Computed mutational series of a nanobody against an Iapetusvirus virion structural protein

The target was a virion structural protein from Iapetusvirus, possibly a single domain of it.

Target sequence: MSTRKELDQLYSNVRSAVAERGWVPIEVRDPKNGANNFIYTVGLTTLKLPEVVLTGASALSQSSRYLKDFIDALVNGAPFELDVPFTFKVVDSRSDNHNRSSLRRCMLRTLTPESIKEKAYFAVNQKVCLPTHGLVQLILADDQNRLPTEKGYNATLVQPLI

Starting nanobody (VHH), numbered sequentially along the chain as shown: QVQLVESGGGLVQAGGSLRLSCAASGSISSPSDRGWYRQAPGKQRELVATILSDGITDYADSVKGRFTISRDNAKNTVYLQMNSLKPEDTAVYYCRHLNLGLFLIEGYWGQGTQVTVSS

Folding the sequences together gives this model.
Amino acid sequence: MSTRKELDQLYSNVRSAVAERGWVPIEVRDPKNGANNFIYTVGLTTLKLPEVVLTGASALSQSSRYLKDFIDALVNGAPFELDVPFTFKVVDSRSDNHNRSSLRRCMLRTLTPESIKEKAYFAVNQKVCLPTHGLVQLILADDQNRLPTEKGYNATLVQPLI
Amino acid sequence: QVQLVESGGGLVQAGGSLRLSCAASGSISSPSDRGWYRQAPGKQRELVATILSDGITDYADSVKGRFTISRDNAKNTVYLQMNSLKPEDTAVYYCRHLNLGLFLIEGYWGQGTQVTVSS
Repeated sequence: MSTRKELDQLYSNVRSAVAERGWVPIEVRDPKNGANNFIYTVGLTTLKLPEVVLTGASALSQSSRYLKDFIDALVNGAPFELDVPFTFKVVDSRSDNHNRSSLRRCMLRTLTPESIKEKAYFAVNQKVCLPTHGLVQLILADDQNRLPTEKGYNATLVQPLI
Repeated sequence: QVQLVESGGGLVQAGGSLRLSCAASGSISSPSDRGWYRQAPGKQRELVATILSDGITDYADSVKGRFTISRDNAKNTVYLQMNSLKPEDTAVYYCRHLNLGLFLIEGYWGQGTQVTVSS
């Protein structure tokens, strides 16, 4: 398969997945430095929502679950404000005999055009689904309920602000 | 894993030219994206130019018409030809390589090469 044909197939597969699911996550892994890891969405703009980025060493180990739960709530009409902390309900579907959930403090940070170009530029979004409603970073609180933007945040829980 | 080796940086007078090289080895996949970023002291890292594995290029507005990105697939090497250099082009230039997969991208950074443009 030629290089051009491989790119076309990749774009087609992502485009089809967005059409089927409404949105898909794209994981970006740095095998040498997990602090550079991030996950971002493709397709939320078709629902008139911003695309969402989650960063940091734990982004890929927890991010598909937190990100999926968060996006599902957003798509189902959960209210939110940009650049203001709020509380998000995380559903724990463990095998207990009752539904468990917990509250997680978070914030949706608006990103600069330069940051959007850097993160979404890796072109699957540009060829599949242009983020016409912007790109935001989802940041999550630490175990003492502090965000990375706040004094006293647990710096060992690496969430680089983009 | 992918290793990136940048070369070609140095000191040059305004109006001059430099050619940067980024040789890649290891687990190179197709399709891929390779690019150059730069970071000046006290500033954020910014995109300069990219080239997809099919040869399609993109450039930052600040370098269009002066810089040209190209690739040699046989050598797994990407080049940045920098002409008409200006003092504001002074920065550490980093090569970045992305292996593009379905729903998973693996990204790698080089260690950087210094470019200094004297006025």

Both the structures and the outcomes below were computed; they express predicted interface quality, and no experiment supports them.

1. The first mutant carried Leu98Val, in CDR3. The mutation was predicted to be strongly damaging, and the parent was kept. Leu98 had no lasting contact with the target, and neither did Val98. The one recorded loss was elsewhere: the backbone hydrogen bond from binder Val2 to target Lys32. Leucine's extra bulk may have helped support the loop from within the binder, but the contacts do not account for so large a drop.

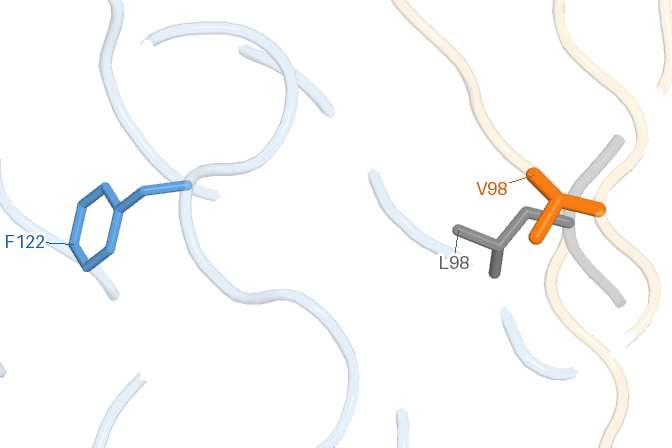
Close-up of Leu98Val near target Phe122, with the old side chain in gray, the new one in orange and the target's residues in blue. Throughout, dashed lines are the polar contacts of just the one model drawn; only those that persist from model to model count as bonds in the text.

2. Ile105Leu, also in CDR3, was predicted to be tolerated, scoring about level with the parent, which stayed in place. Ile105 lay against target Ile26 and Val28 and paired through its backbone with target Glu27 and Arg29. Leu105 kept both backbone partners and the Val28 contact but lost steady packing on Ile26. The two side chains are similar in size and greasiness, which probably explains the small effect.

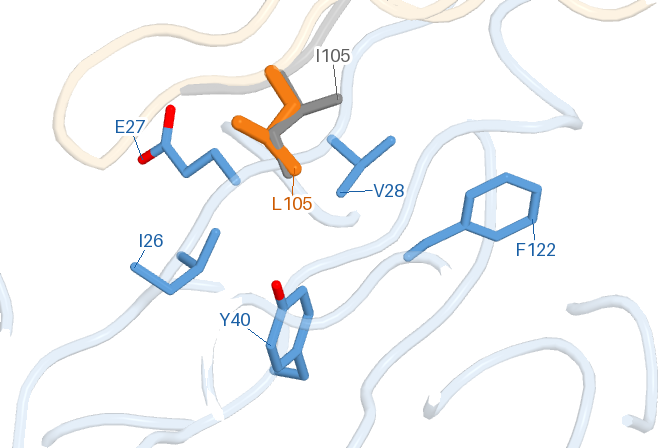
Close-up of Ile105Leu with target Ile26, Glu27, Val28, Tyr40 and Phe122.

3. Leu102Ile, in CDR3, made almost no difference to the predicted score, and the parent was retained. Leu102 rested on target Leu10 and Asn13, and Ile102 rested on the same two residues. Either branched, nonpolar side chain seemed able to fill this site.

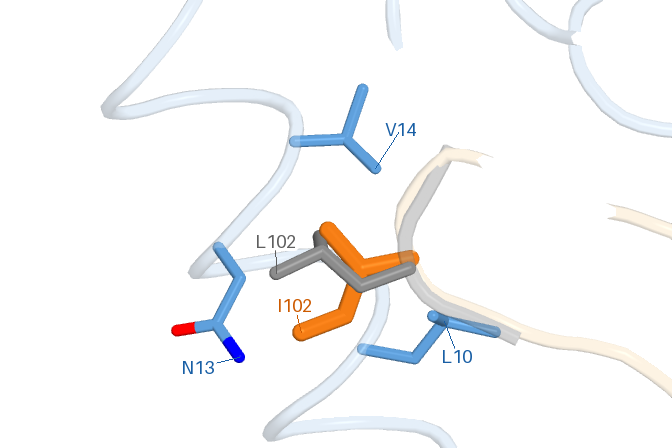
Close-up of Leu102Ile with target Leu10, Asn13 and Val14.

4. Four CDR3 mutations were combined next: Leu98Glu, Leu102Gly, Phe103Gln and Tyr108Trp. The mutant scored far below the parent and was dropped. The parent's Leu102 covered target Leu10 and Asn13, Phe103 covered Ala17 and Val24, and Tyr108 sat against Pro31. The model gave no trustworthy pose for the mutant, so its new contacts cannot be read. Losing nonpolar bulk at 102 and 103 may have contributed, though no single mutation can be blamed.

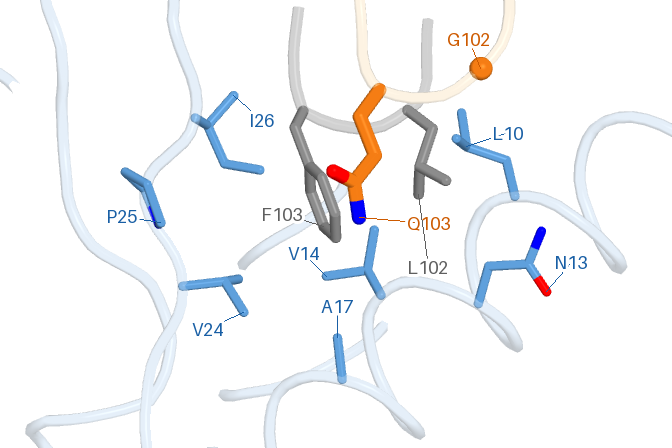
Close-up of Leu102Gly and Phe103Gln, laid onto the parent's pose, with target Leu10, Asn13, Val14, Ala17, Val24, Pro25 and Ile26.

5. This mutant joined Asp33Met in CDR1, Asp54Tyr in CDR2, and Phe103Val and Ile105Met in CDR3. Together they were predicted to destabilize the complex severely, so the parent remained. Asp33 had no steady target contact, but Asp54 formed a salt bridge with target Arg4 and also lay against Leu7. Tyrosine cannot supply that negative charge, one plausible contributor among four. Again, no reliable pose showed what the new side chains did.

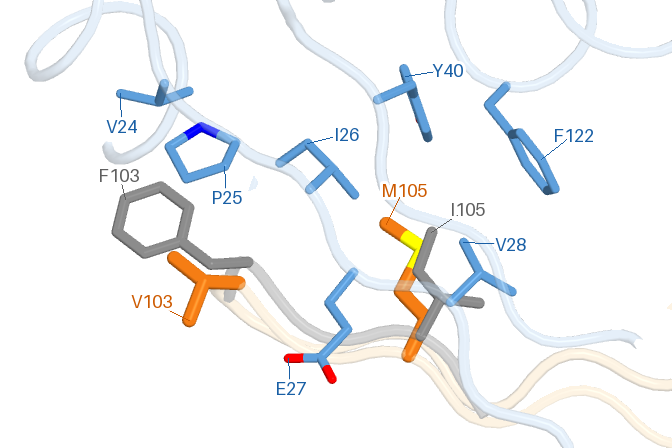
Close-up of Phe103Val and Ile105Met with target Val24, Pro25, Ile26, Glu27, Val28, Tyr40 and Phe122.

6. Ser30Ile in CDR1, Asp58Asn in CDR2, and Leu104Arg and Ile105Arg in CDR3 were tested together. Predicted affinity decreased sharply, and the parent was kept. Ser30 had hydrogen-bonded to target Glu6, Leu104 had lain along Glu27 and Arg29, and Ile105 had covered Ile26 and Val28; Asp58 had no steady contact. Placing a charged arginine where Ile105 met nonpolar residues was probably unfavorable, but the pose was unreliable and the four effects could not be separated.

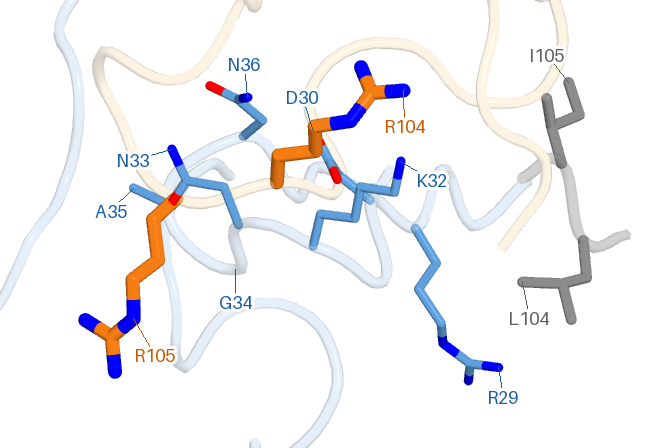
Close-up of Leu104Arg and Ile105Arg, laid onto the parent's pose, with target Arg29, Asp30, Lys32, Asn33, Gly34, Ala35 and Asn36.

7. Tyr108Asp, a single mutation late in CDR3, was predicted to be highly damaging, leaving the parent unchanged. Tyr108 had set its aromatic ring against target Pro31. Aspartate is smaller, charged and has no ring, so it probably could not replace that packing. The model did not settle on a dependable pose for Asp108.

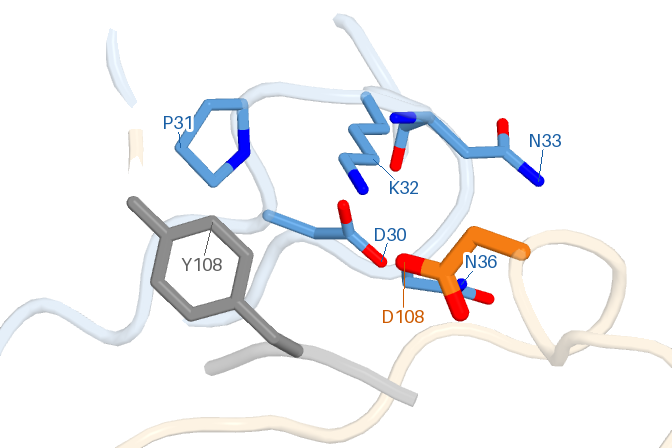
Close-up of Tyr108Asp, laid onto the parent's pose, with target Asp30, Pro31, Lys32, Asn33 and Asn36.

8. Phe103Val, here on its own, scored below the parent and was not carried forward. Phe103 had packed against target Ala17 and Val24. Val103 kept the backbone pairing with Glu27 but lost both side-chain contacts, while neighboring Leu102 exchanged Leu10 for Val14. Valine is nonpolar too, so the likely shortfall was size.

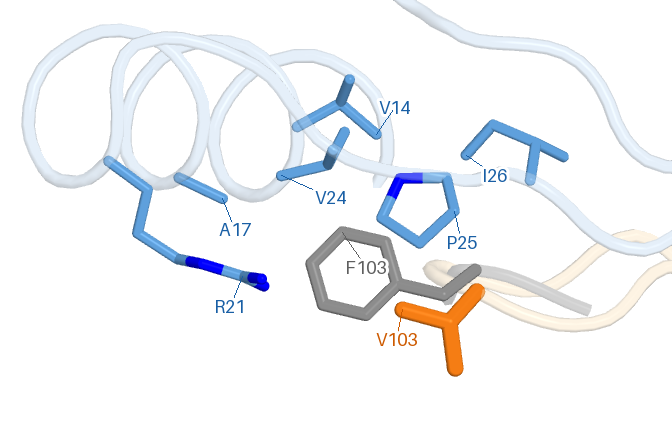
Close-up of Phe103Val with target Val14, Ala17, Arg21, Val24, Pro25 and Ile26.

9. Arg96Tyr, at the start of CDR3, was predicted to be advantageous, and this mutant became the new parent. Arg96 had only grazed target Val28 and Phe38, whereas Tyr96 settled against Ala120. Elsewhere, the side chain of Tyr37 gained a hydrogen bond to the backbone of target Lys117, Ser53 reached Leu7 and Leu98 reached Tyr121. Val2's backbone bond to Lys32 and Ile105's packing on Val28 were lost. An uncharged aromatic ring probably suited the surface around Ala120 better than arginine did.

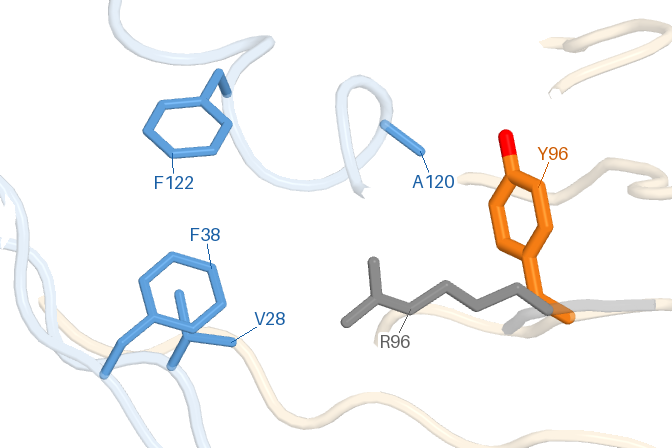
Close-up of Arg96Tyr with target Val28, Phe38, Ala120 and Phe122.

10. Leu102Pro, made in the Tyr96 parent, was predicted to be damaging and was set aside. Leu102 had packed on target Asn13; Pro102 only skimmed Leu10, Asn13, Val14 and Ile26. Ile105 regained Val28, but Phe103 lost Val24, Leu104 lost Arg29, and Tyr37 lost its hydrogen bond to Lys117. Proline's smaller, rigid ring may have disturbed the neighboring residues as well as its own contact.

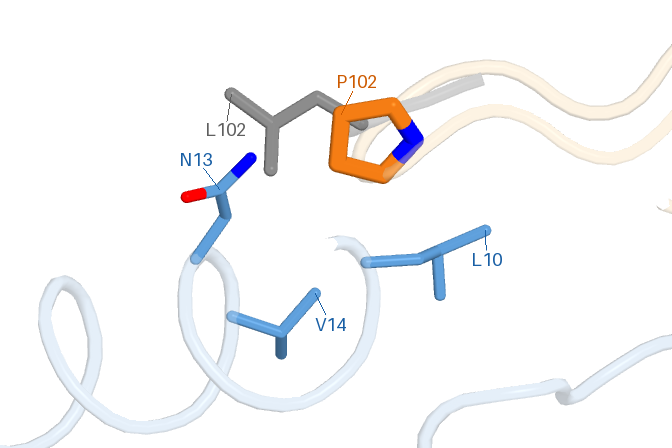
Close-up of Leu102Pro with target Leu10, Asn13 and Val14.

11. Ser30Glu in CDR1, Ile56Tyr in CDR2, and Leu98Val and Leu102Asp in CDR3 came together in one mutant. It scored far below the parent, which stayed. Ser30 had hydrogen-bonded to target Glu6, Ile56 had just brushed Lys127, Leu98 had covered Ala120 and Tyr121, and Leu102 had lain on Asn13. Glu30 would have put a second negative charge near Glu6, a likely source of repulsion. With no credible pose, the individual contributions stayed unresolved.

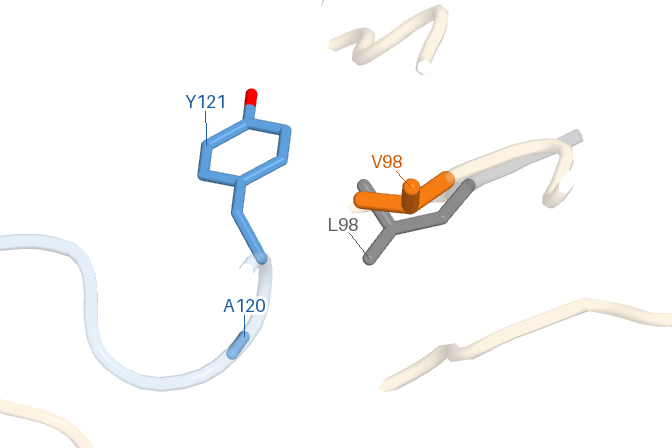
Close-up of Leu98Val, laid onto the parent's pose, with target Ala120 and Tyr121.

12. The next combination was Ser53Asn and Ile56Leu in CDR2 with Leu104Ile and Glu106Gln in CDR3. It was predicted to destabilize the complex strongly, and the parent was retained. Ser53 had rested on target Leu7 and Leu104 on Glu27 and Arg29, while Ile56 and Glu106 had made only slight contact with Lys127 and Arg29. These are mild exchanges, and the parent's contacts do not explain so large a fall; the mutant's pose was too uncertain to help.

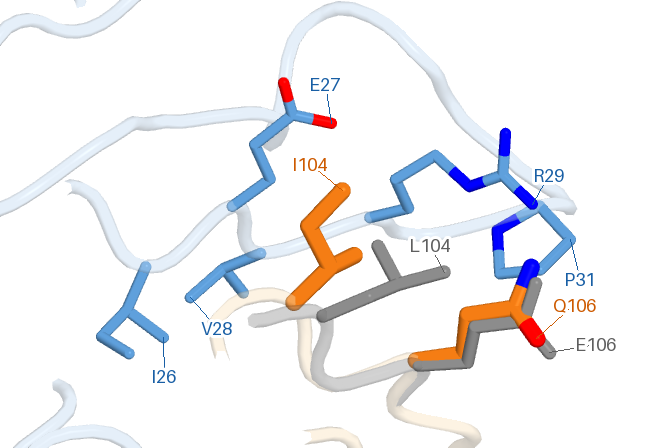
Close-up of Leu104Ile and Glu106Gln, laid onto the parent's pose, with target Ile26, Glu27, Val28, Arg29 and Pro31.

13. Pro31Val and Asp33Asn in CDR1 were combined with Tyr96Arg and Gly107Met in CDR3, returning position 96 to its starting residue. Predicted affinity increased, and this mutant became the parent. Val31 kept Pro31's contacts with target Glu6 and Leu7, and Asn33 lightly touched Tyr121 and Val124 where Asp33 had touched Ala123. Arg96 had no steady contact. Met107 kept the backbone pairing with Arg29 and added packing on Val28 and Asn36, perhaps because glycine had no side chain to offer. The binder also shifted: Ile105 regained Val28, while Tyr37, Ser53 and Leu98 lost their contacts with Lys117, Leu7 and Tyr121. The gain belongs to the set, not to any one mutation.

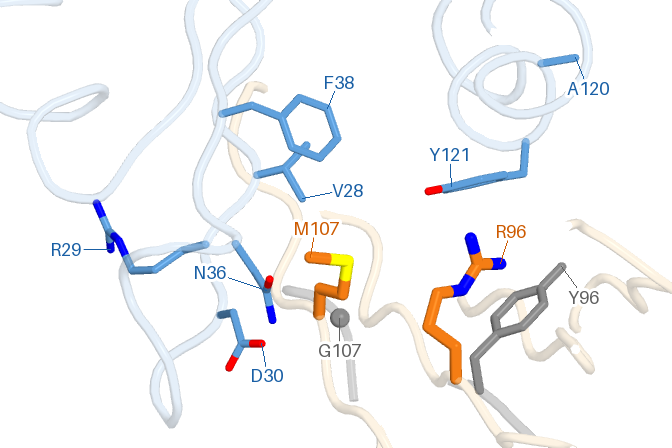
Close-up of Tyr96Arg and Gly107Met with target Val28, Arg29, Asp30, Asn36, Phe38, Ala120 and Tyr121.

14. Ser30Tyr in CDR1, Ser53Gly in CDR2, and Leu100Met and Leu104Ile in CDR3 were added to the new parent. The result scored below it and was not adopted. Tyr30 exchanged Ser30's hydrogen bond to target Glu6 for packing on that residue and a side-chain hydrogen bond to the backbone of Met1. Gly53, like Ser53, made only faint contact, and Ile104 held Leu104's places on Glu27 and Arg29. Met100 loosened the packing on Val124, possibly part of the cost, but the four effects remained entangled.

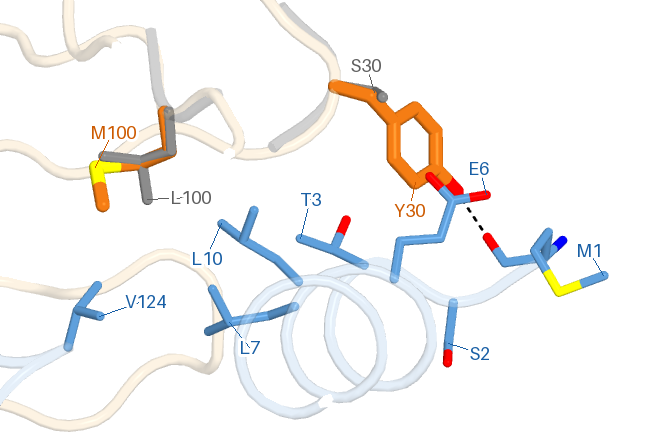
Close-up of Ser30Tyr and Leu100Met with target Met1, Ser2, Thr3, Glu6, Leu7, Leu10 and Val124.

15. Ile105Leu, retested in the current parent, was again predicted to be nearly neutral, and the parent stood. Leu105 kept the backbone pairing with target Glu27 and Arg29 and the contact with Val28, but not the steady one with Ile26. As before, similar nonpolar bulk probably kept the change small.

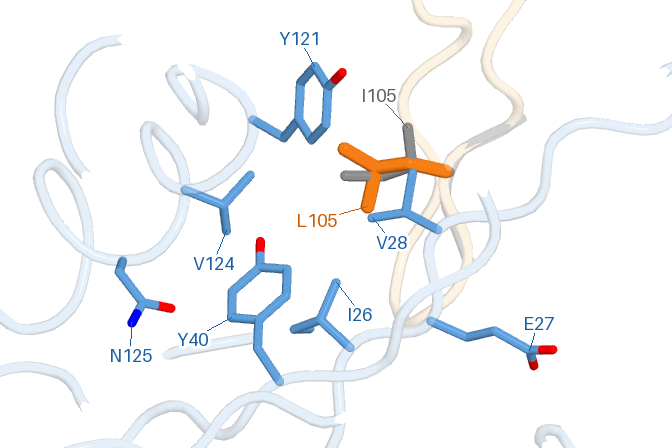
Close-up of Ile105Leu with target Ile26, Glu27, Val28, Tyr40, Tyr121, Val124 and Asn125.

16. Arg96Trp was predicted to be damaging, so the parent was kept. Arg96 had no steady target contact, and Trp96 merely grazed Phe122. Leu98 gained packing on Phe122 and Asp54 a salt bridge with Lys127, while Met107 lost Asn36. Tryptophan's bulk may have disturbed the loop, but the mixed contacts do not settle the matter.

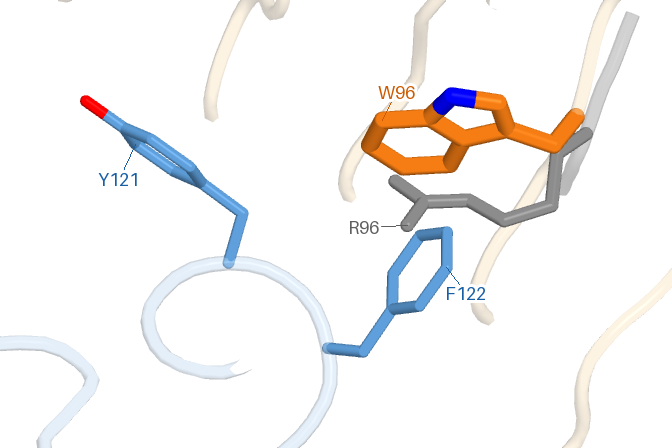
Close-up of Arg96Trp with target Tyr121 and Phe122.

The best design overall was mutant 13, which differed from the start by Pro31Val, Asp33Asn and Gly107Met and was predicted to be far better than it.

Final sequence: QVQLVESGGGLVQAGGSLRLSCAASGSISSVSNRGWYRQAPGKQRELVATILSDGITDYADSVKGRFTISRDNAKNTVYLQMNSLKPEDTAVYYCRHLNLGLFLIEMYWGQGTQVTVSS

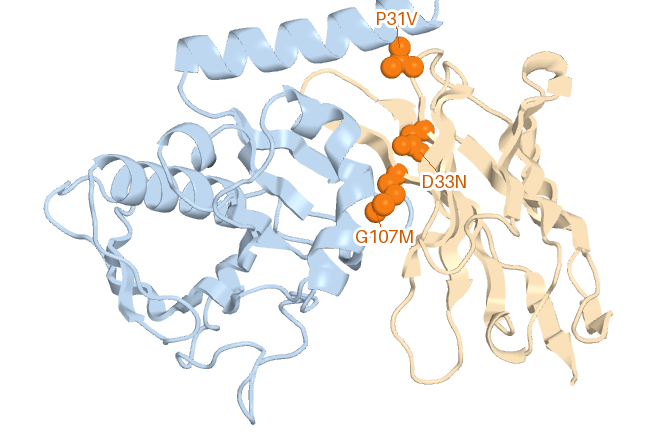
The whole final complex, with the target in pale blue, the binder in pale orange and the side chains that differ from the start as orange spheres.

For this target, the predictions favored a nonpolar CDR3 whose residues 103, 105 and 107 paired through their backbones with target Glu27 and Arg29. Position 103 favored phenylalanine, since valine alone was too small to keep its contacts with Ala17 and Val24. Position 105 accepted isoleucine or leucine against Val28. Position 102 accepted leucine or isoleucine near Leu10 and Asn13, but not proline. Position 108 favored tyrosine against Pro31, and aspartate there was strongly damaging; tryptophan was tried only in a failed combination. Leu98 was best left alone, although its contacts did not show why.

In CDR1 and CDR2, the best design kept Ser30 hydrogen-bonded to Glu6 and Asp54 salt-bridged to Arg4, though replacements at both were tested only in combinations. Val31, Asn33 and Met107 were favored as a set, with Met107 supplying the clearest new packing. Position 96 depended on its surroundings: tyrosine helped the starting design, yet the best design carried arginine, and tryptophan lowered its score. The predictions advised against charge or lost bulk in the nonpolar center of CDR3, and against changing several contact residues at once.